How does a small protein hold on to a surface that is greasy in one place, charged in another, and edged with exposed backbone? That was the problem posed by our target, a LysR family transcriptional regulator substrate-binding protein. Its site called for burying nonpolar side chains without stranding polar groups. Nobody measured binding here: every structure and every effect came from a model that predicts structures.

The target's sequence was: MKASARIKSQLDSLEQGDLDLAVLNPLDGLGAAFRVHDLYSERYVVVFPPDHRLAGLNAIRLDQLSEQPYVDRLSCEMRDMVISVCREKNISLYARFRSEREDWVQSMVLARIGFAFMPEYSVTSPELLQRPLIEPAVARTVSLASVPGRSYSPATAAMVRAAQSFDWPG

The starting design, a 72-residue minibinder, was: MAKKKTLEDFIDELVEQFFEQLEEEGDNEVKEVIVDQDEDISVDFNIGGPTAEDRRRRRRRGGRRRRYRRRR

Predicted complex (target, then binder):
Amino acid sequence: MKASARIKSQLDSLEQGDLDLAVLNPLDGLGAAFRVHDLYSERYVVVFPPDHRLAGLNAIRLDQLSEQPYVDRLSCEMRDMVISVCREKNISLYARFRSEREDWVQSMVLARIGFAFMPEYSVTSPELLQRPLIEPAVARTVSLASVPGRSYSPATAAMVRAAQSFDWPG
Amino acid sequence: MAKKKTLEDFIDELVEQFFEQLEEEGDNEVKEVIVDQDEDISVDFNIGGPTAEDRRRRRRRGGRRRRYRRRR
């Protein structure tokens, strides 16, 4: 399962009236079909346990991860790009575990199966360390989406106003 | 040491701001917000008080579900 399938499900639910609003990473061309408000941008980080030798670094280049065991997040939005960059630069990642289950990823990292790539505000385990990925630096946009051409209910309009005035990171 | 904030924390704070704005505007109709979150990727909002529509929206939803209720 890819992240784009989740987003398409969200868009279907918006059109069917099953959701009022959705927060998502927009697909190319989404703004032509849906009302989209960008909320914030967030970097990808490298996530590992505190006793990992990467803990001594303040930021991590992709080439420093060569031949290191990692947890392959099959639903990761950046997965295809990371694979492409690795091939281009002759970086070899050693996938010890692959999962579409996002709730297992941080547990696998804590179990020392390997490091993971994650969006910086998605790391929930307080036991894990995170460092920015650089060279390349990767980021995603997090946006609020709604059905175009429909009047918001007063309640939904209030949430949109709240989201637009909210002090998002970055 | 301050805990690093997550998307879940941002959503908590956003809903609090939303309720504060409603209170300032004198709105008494909205009692709760239902949030369904796929861990690190996406958030779905269902906004409003308990209605037949709200109950149908909650049926068969997956992932982690959080209910935010106004105290007043």

The binder's first helix laid Phe10, Leu14 and Phe18 on a nonpolar patch that included the target's Met159, Phe166 and Trp168. Its second strand paired with the target's backbone from Asp20 to Val23. Each mutant was compared with the parent, meaning the best design up to that point.

We begin in that strand, with phenylalanine 45 to isoleucine, which was predicted to be beneficial. The ring had packed against the target's Leu21, Val23 and Met159. Isoleucine gave up that packing and a backbone hydrogen bond to Asp20, keeping the one to Leu21. Next door, however, the binder's Asn46 now bonded to the Asp20 backbone, and its Ile47 reached the target's Thr156. Perhaps a smaller, beta-branched residue let the strand settle better. This mutant became the parent.

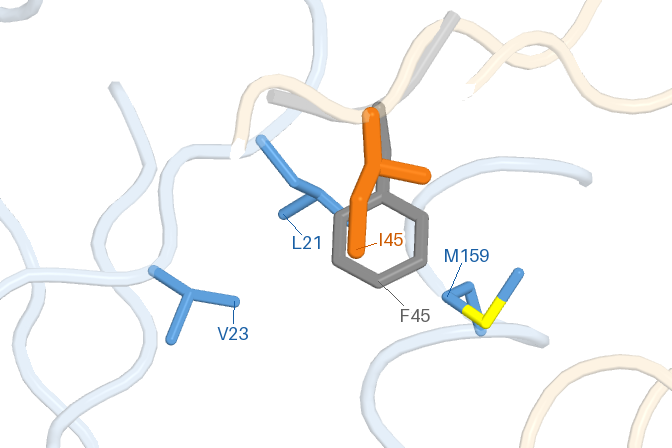
Phenylalanine 45 to isoleucine beside the target's Leu21, Val23 and Met159, with the old side chain gray, the new one orange and target residues blue. These views use one predicted model apiece and draw its polar contacts as dashes; the text goes by what most predictions agree on, which may be fewer bonds.

Threonine 6 to leucine, together with glutamine 17 to methionine, was predicted to be neutral, and the parent stayed. Leu6 lost threonine's contact with the target's Thr124. Gln17 had hydrogen-bonded to the target's Ser165 and Ala162 backbone and touched Phe166, whereas methionine simply lay against Ala162. Those polar bonds seemed dispensable, at least in this pairing.

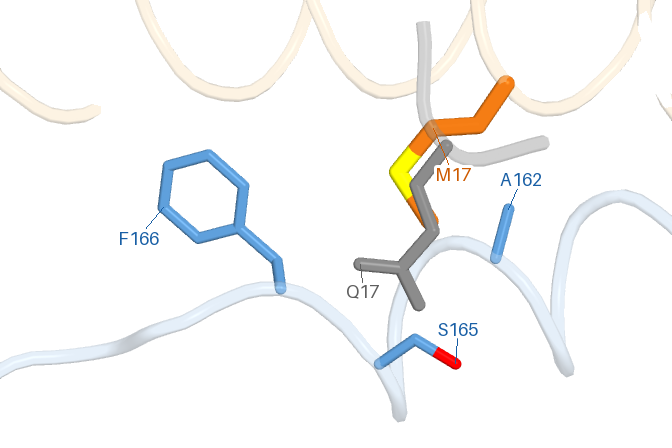
Glutamine 17 to methionine, with the target's Ala162, Ser165 and Phe166.

Aspartate 44 to tyrosine left the score essentially unchanged and was not kept. This strand residue had hydrogen-bonded to the target's Gln10 and rested on Leu19. The ring packed against both, so added surface may have offset the lost bond.

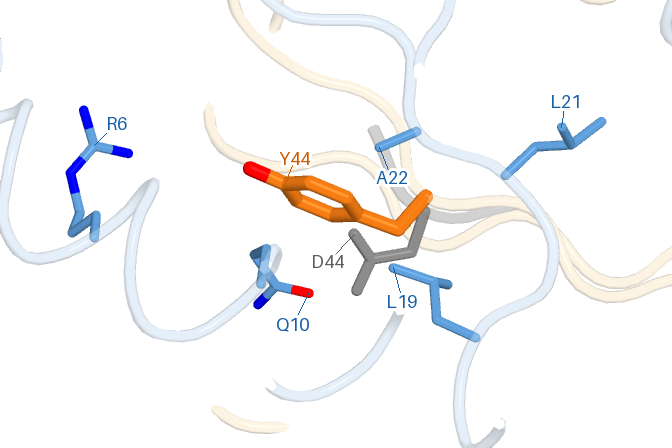
Aspartate 44 to tyrosine, near the target's Arg6, Gln10 and Leu19.

At the same position, aspartate 44 to asparagine was also computed to be neutral and was set aside. The amide preserved both the Gln10 bond and the Leu19 contact. Apparently position 44 did not need a negative charge.

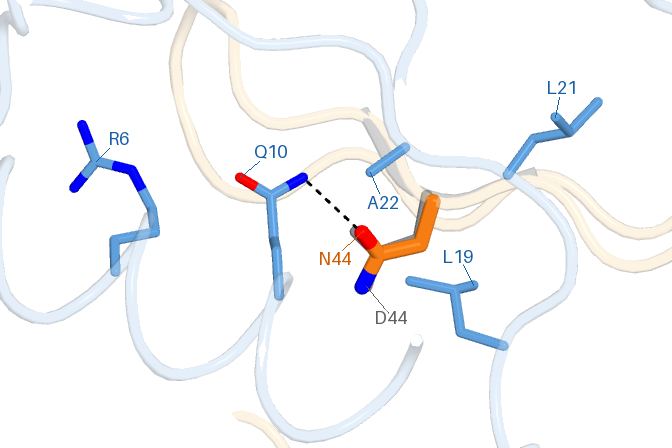
Aspartate 44 to asparagine, near the target's Arg6, Gln10 and Leu19.

Isoleucine 45 to glutamate, combined with asparagine 46 to methionine, gave a far poorer predicted binder, which was discarded. The strand's bonds to the target's Leu21 and Asp20 vanished and the binder shifted, leaving Met46 on the target's Phe97 and Glu45 only grazing Phe97 and Arg98. A carboxylate would plausibly be costly in the greasy spot that position 45 had occupied, though the swaps were not separated.

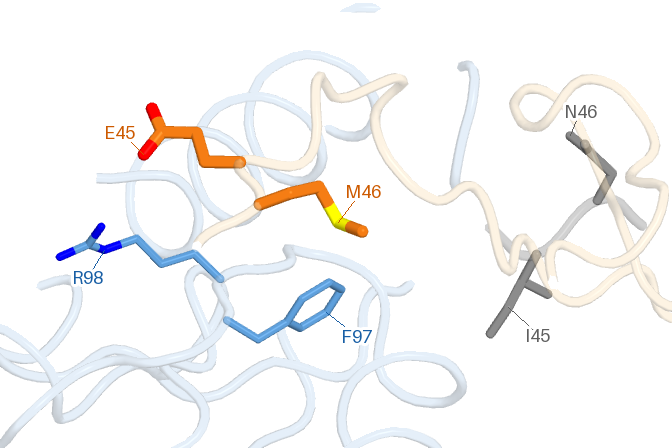
Isoleucine 45 to glutamate and asparagine 46 to methionine, with the old binder laid onto the new pose by the target's Phe97 and Arg98.

In the N-terminal loop, lysine 4 to arginine with threonine 6 to aspartate was superior by the score. Lysine had formed a salt bridge with the target's Glu120. Arginine instead packed on Thr124 and Pro126, paired its backbone with Thr124, and hydrogen-bonded to the backbone of Ser125 and Leu128. Asp6 touched Thr124, as threonine had. A guanidinium group can donate to several carbonyls at once, which may have anchored the loop, but neither swap was tested alone. Both entered the new parent.

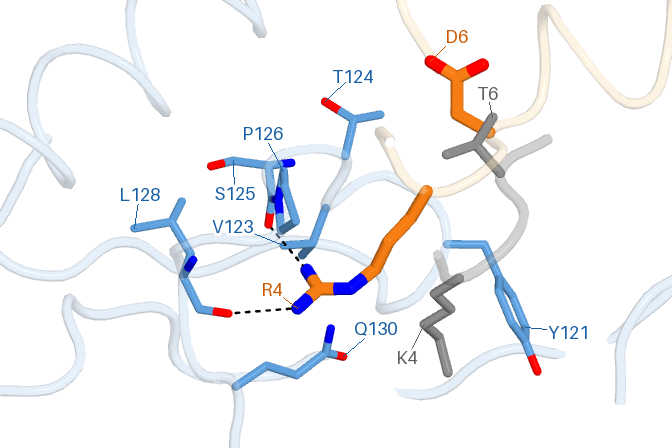
Lysine 4 to arginine and threonine 6 to aspartate, with the target's Thr124, Ser125, Pro126 and Leu128.

Back on the strand, asparagine 46 to lysine was expected neither to enhance nor to reduce affinity, so asparagine stayed. Lysine kept the contact with the target's Leu19, traded a bond to the Asp20 backbone for one to Gly17, and formed a salt bridge with Asp20. That ion pair may have done little more than repay the cost of shedding water.

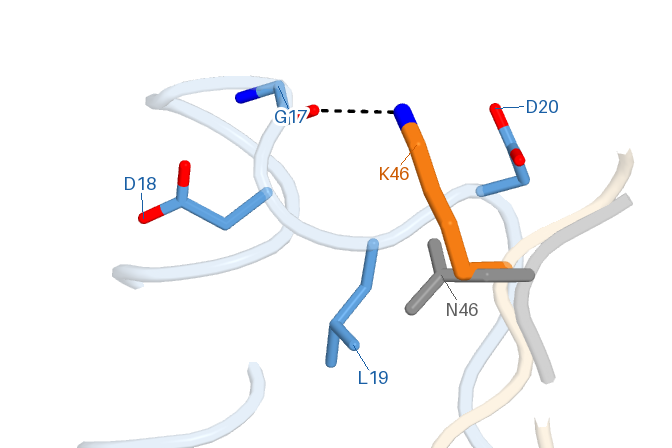
Asparagine 46 to lysine, with the target's Gly17, Leu19 and Asp20.

Lysine 3 to arginine plus aspartate 27 to isoleucine, both in loops, scored level with the parent and was dropped. Arg3 settled on the target's Thr124, which lysine had only brushed, and Ile27 found Pro154 where aspartate had lacked a steady partner. Meanwhile the binder's Arg4 lost its bond to the target's Leu128, so gains and losses may have cancelled.

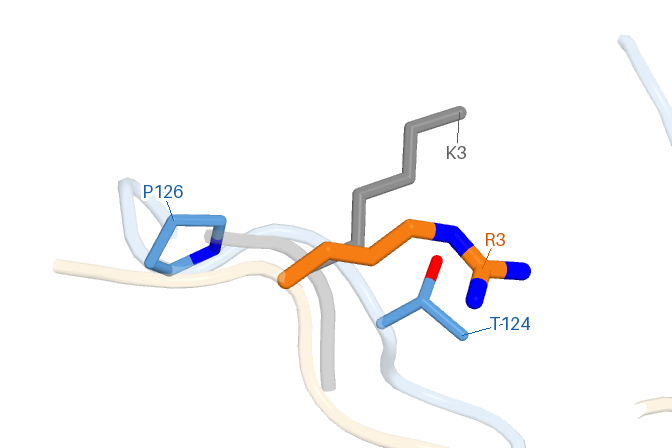
Lysine 3 to arginine, with the target's Thr124 and Pro126.

Aspartate 40 to lysine, in the loop before the second strand, was computed to be unfavorable and was rejected. Aspartate had made a salt bridge with the target's Arg73 and hydrogen bonds with Ser122 and, through its backbone, Arg140. Lysine lost these, touching Ser75 and bonding to the Met1 backbone instead. Although the target's Glu102 lay close by, this pocket seemed to prefer an acid.

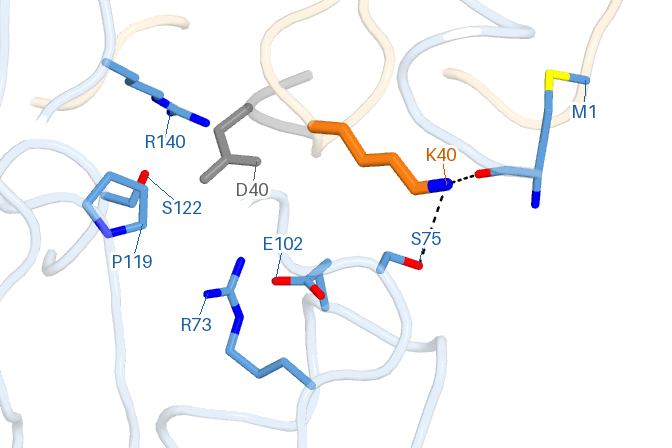
Aspartate 40 to lysine, with the target's Met1, Arg73, Ser75, Glu102, Ser122 and Arg140.

Phenylalanine 18 to tyrosine, with aspartate 40 to proline, was predicted to be strongly deleterious and went no further. Tyr18 retained the helix's packing on the target's Ala158, Met159 and Ala162 and added a bond to the Ala155 backbone. But the binder moved, and Pro40 landed on the target's Arg6, Ile7, Gln10 and Leu24, its old polar network gone. Proline, uncharged and rigid, was the likelier cause, though the pair could not prove it.

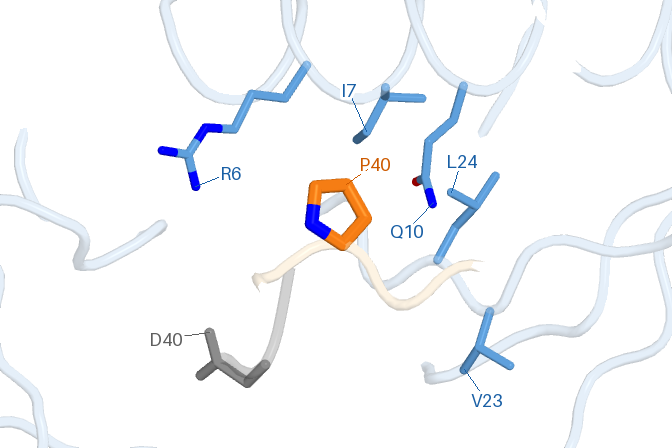
Aspartate 40 to proline, with the old binder laid onto the new pose by the target's Arg6, Ile7, Gln10 and Leu24.

Lysine 3 to arginine, now by itself, was predicted to be neutral and was not adopted. Arginine again firmed up a glancing contact with the target's Thr124, and nothing else changed. That extra touch apparently counted for little.

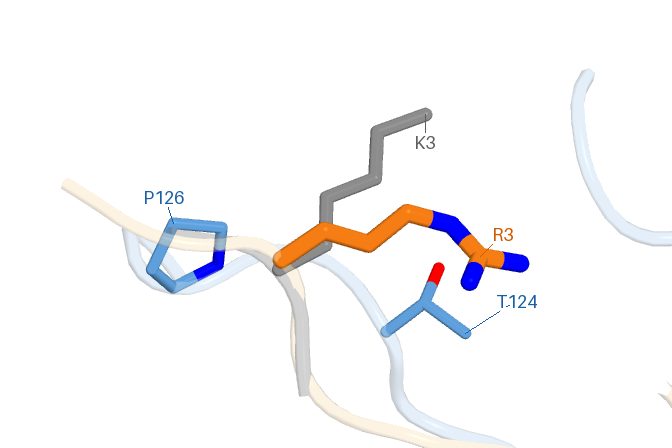
Lysine 3 to arginine alone, with the target's Thr124 and Pro126.

Pairing phenylalanine 18 to tyrosine with aspartate 27 to isoleucine gave neither a better nor a poorer predicted binder, and the parent stood. Tyr18 kept the ring's packing and again bonded to the target's Ala155 backbone, while Ile27 met Pro154. Since tyrosine was tolerated here, proline looked all the more responsible for the earlier displacement.

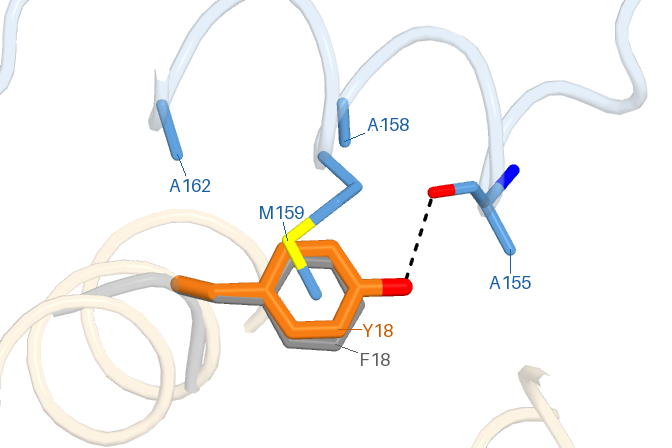
Phenylalanine 18 to tyrosine, with the target's Ala155, Ala158, Met159 and Ala162.

Lysine 5 to isoleucine, in the N-terminal loop, was inferior by the score and was left behind. Neither side chain did more than skim the target around Tyr121, so direct contacts did not explain the result. The neighboring Arg4 did lose its bond to the target's Ser125, hinting at a disturbed loop.

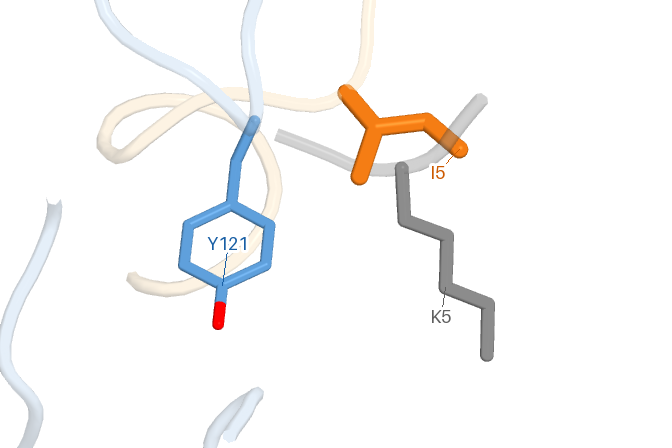
Lysine 5 to isoleucine, beside the target's Tyr121.

Aspartate 40 to leucine was expected to reduce affinity, so aspartate remained. Leucine is similar in shape, but it merely packed on the target's Ser122, without the Arg73 salt bridge or the hydrogen bonds. As with lysine and proline, losing that polar network was the probable cost.

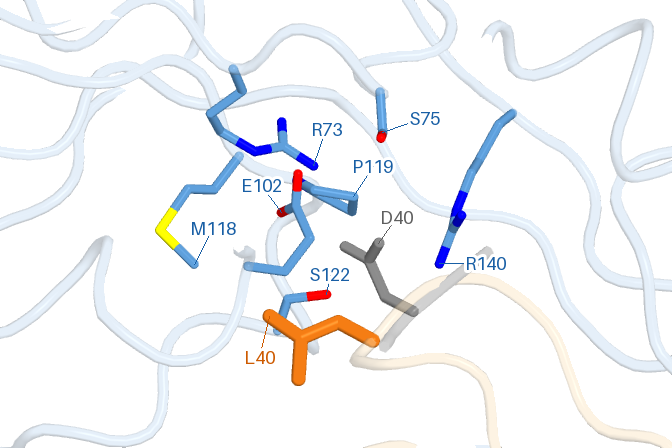
Aspartate 40 to leucine, with the target's Arg73, Glu102, Ser122 and Arg140.

On the helix, glutamine 17 to aspartate with phenylalanine 18 to tyrosine was computed to be unfavorable and was not retained. Asp17 lost glutamine's bonds to the target's Ala162 and Ser165 and scarcely reached Phe166. Tyr18 bonded to Ala155, but both it and the binder's Gln21 left Ala162. Met17 and Tyr18 had each been tolerated in other pairs, so suspicion fell on aspartate's short reach, charge and weak helix propensity.

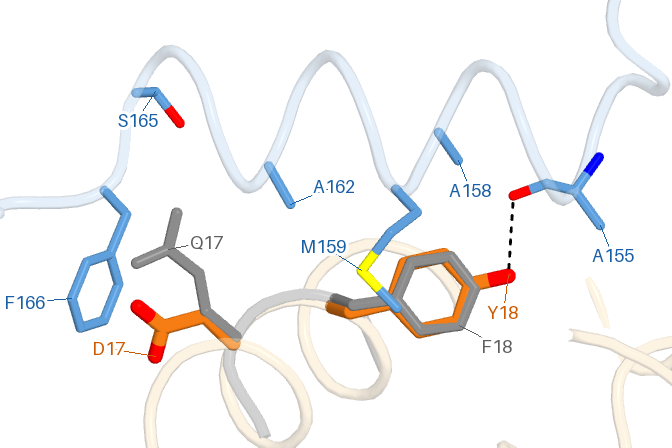
Glutamine 17 to aspartate and phenylalanine 18 to tyrosine, with the target's Ala155, Ala162, Ser165 and Phe166.

Leucine 7 to tryptophan, along with valine 30 to isoleucine, made a poorer predicted binder and was passed over. At the start of the helix, Trp7 replaced leucine's packing on the target's Tyr40 with a hydrogen bond and reached Val142. In its loop, Ile30 closed onto the target's Ala155, which valine had hardly met. Yet the binder's Arg4 let go of Thr124, and its Phe10 of Tyr40. The bulky indole may have displaced its neighbors, though it was not tested alone.

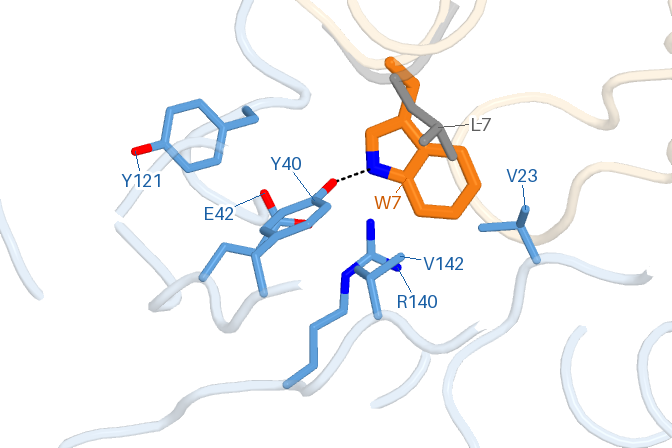
Leucine 7 to tryptophan, with the target's Tyr40, Tyr121 and Val142.

The best design therefore carried phenylalanine 45 to isoleucine, lysine 4 to arginine and threonine 6 to aspartate. It was a better predicted binder than the start, with a confidently modelled interface.

Its sequence was: MAKRKDLEDFIDELVEQFFEQLEEEGDNEVKEVIVDQDEDISVDINIGGPTAEDRRRRRRRGGRRRRYRRRR

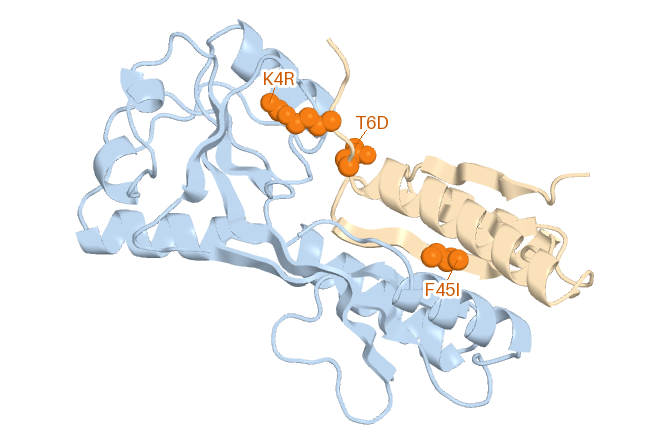
The final complex, with the target pale blue, the binder pale orange and the side chains that differ from the start as orange spheres.

So what did this target want? The predictions favored a binder strand paired with the target from Asp20 to Val23, with a compact, beta-branched hydrophobe at position 45. They favored aspartate at binder position 40, facing the target's Arg73 and Ser122, and Arg4, accompanied by Asp6, gripping the target's backbone from Thr124 to Leu128. The binder's Phe10, Leu14 and Phe18 covered the nonpolar patch in the final model, though none was varied alone. Binder positions 3, 27, 44 and 46 accepted other side chains without predicted gain.

The predictions argued against replacing the binder's Asp40 with a basic or nonpolar residue, and against isoleucine at 5. Less certainly, since these came in pairs, they argued against proline at 40, an acid at 45 or 17, and tryptophan at 7. Added contacts alone did not reliably make a better predicted binder.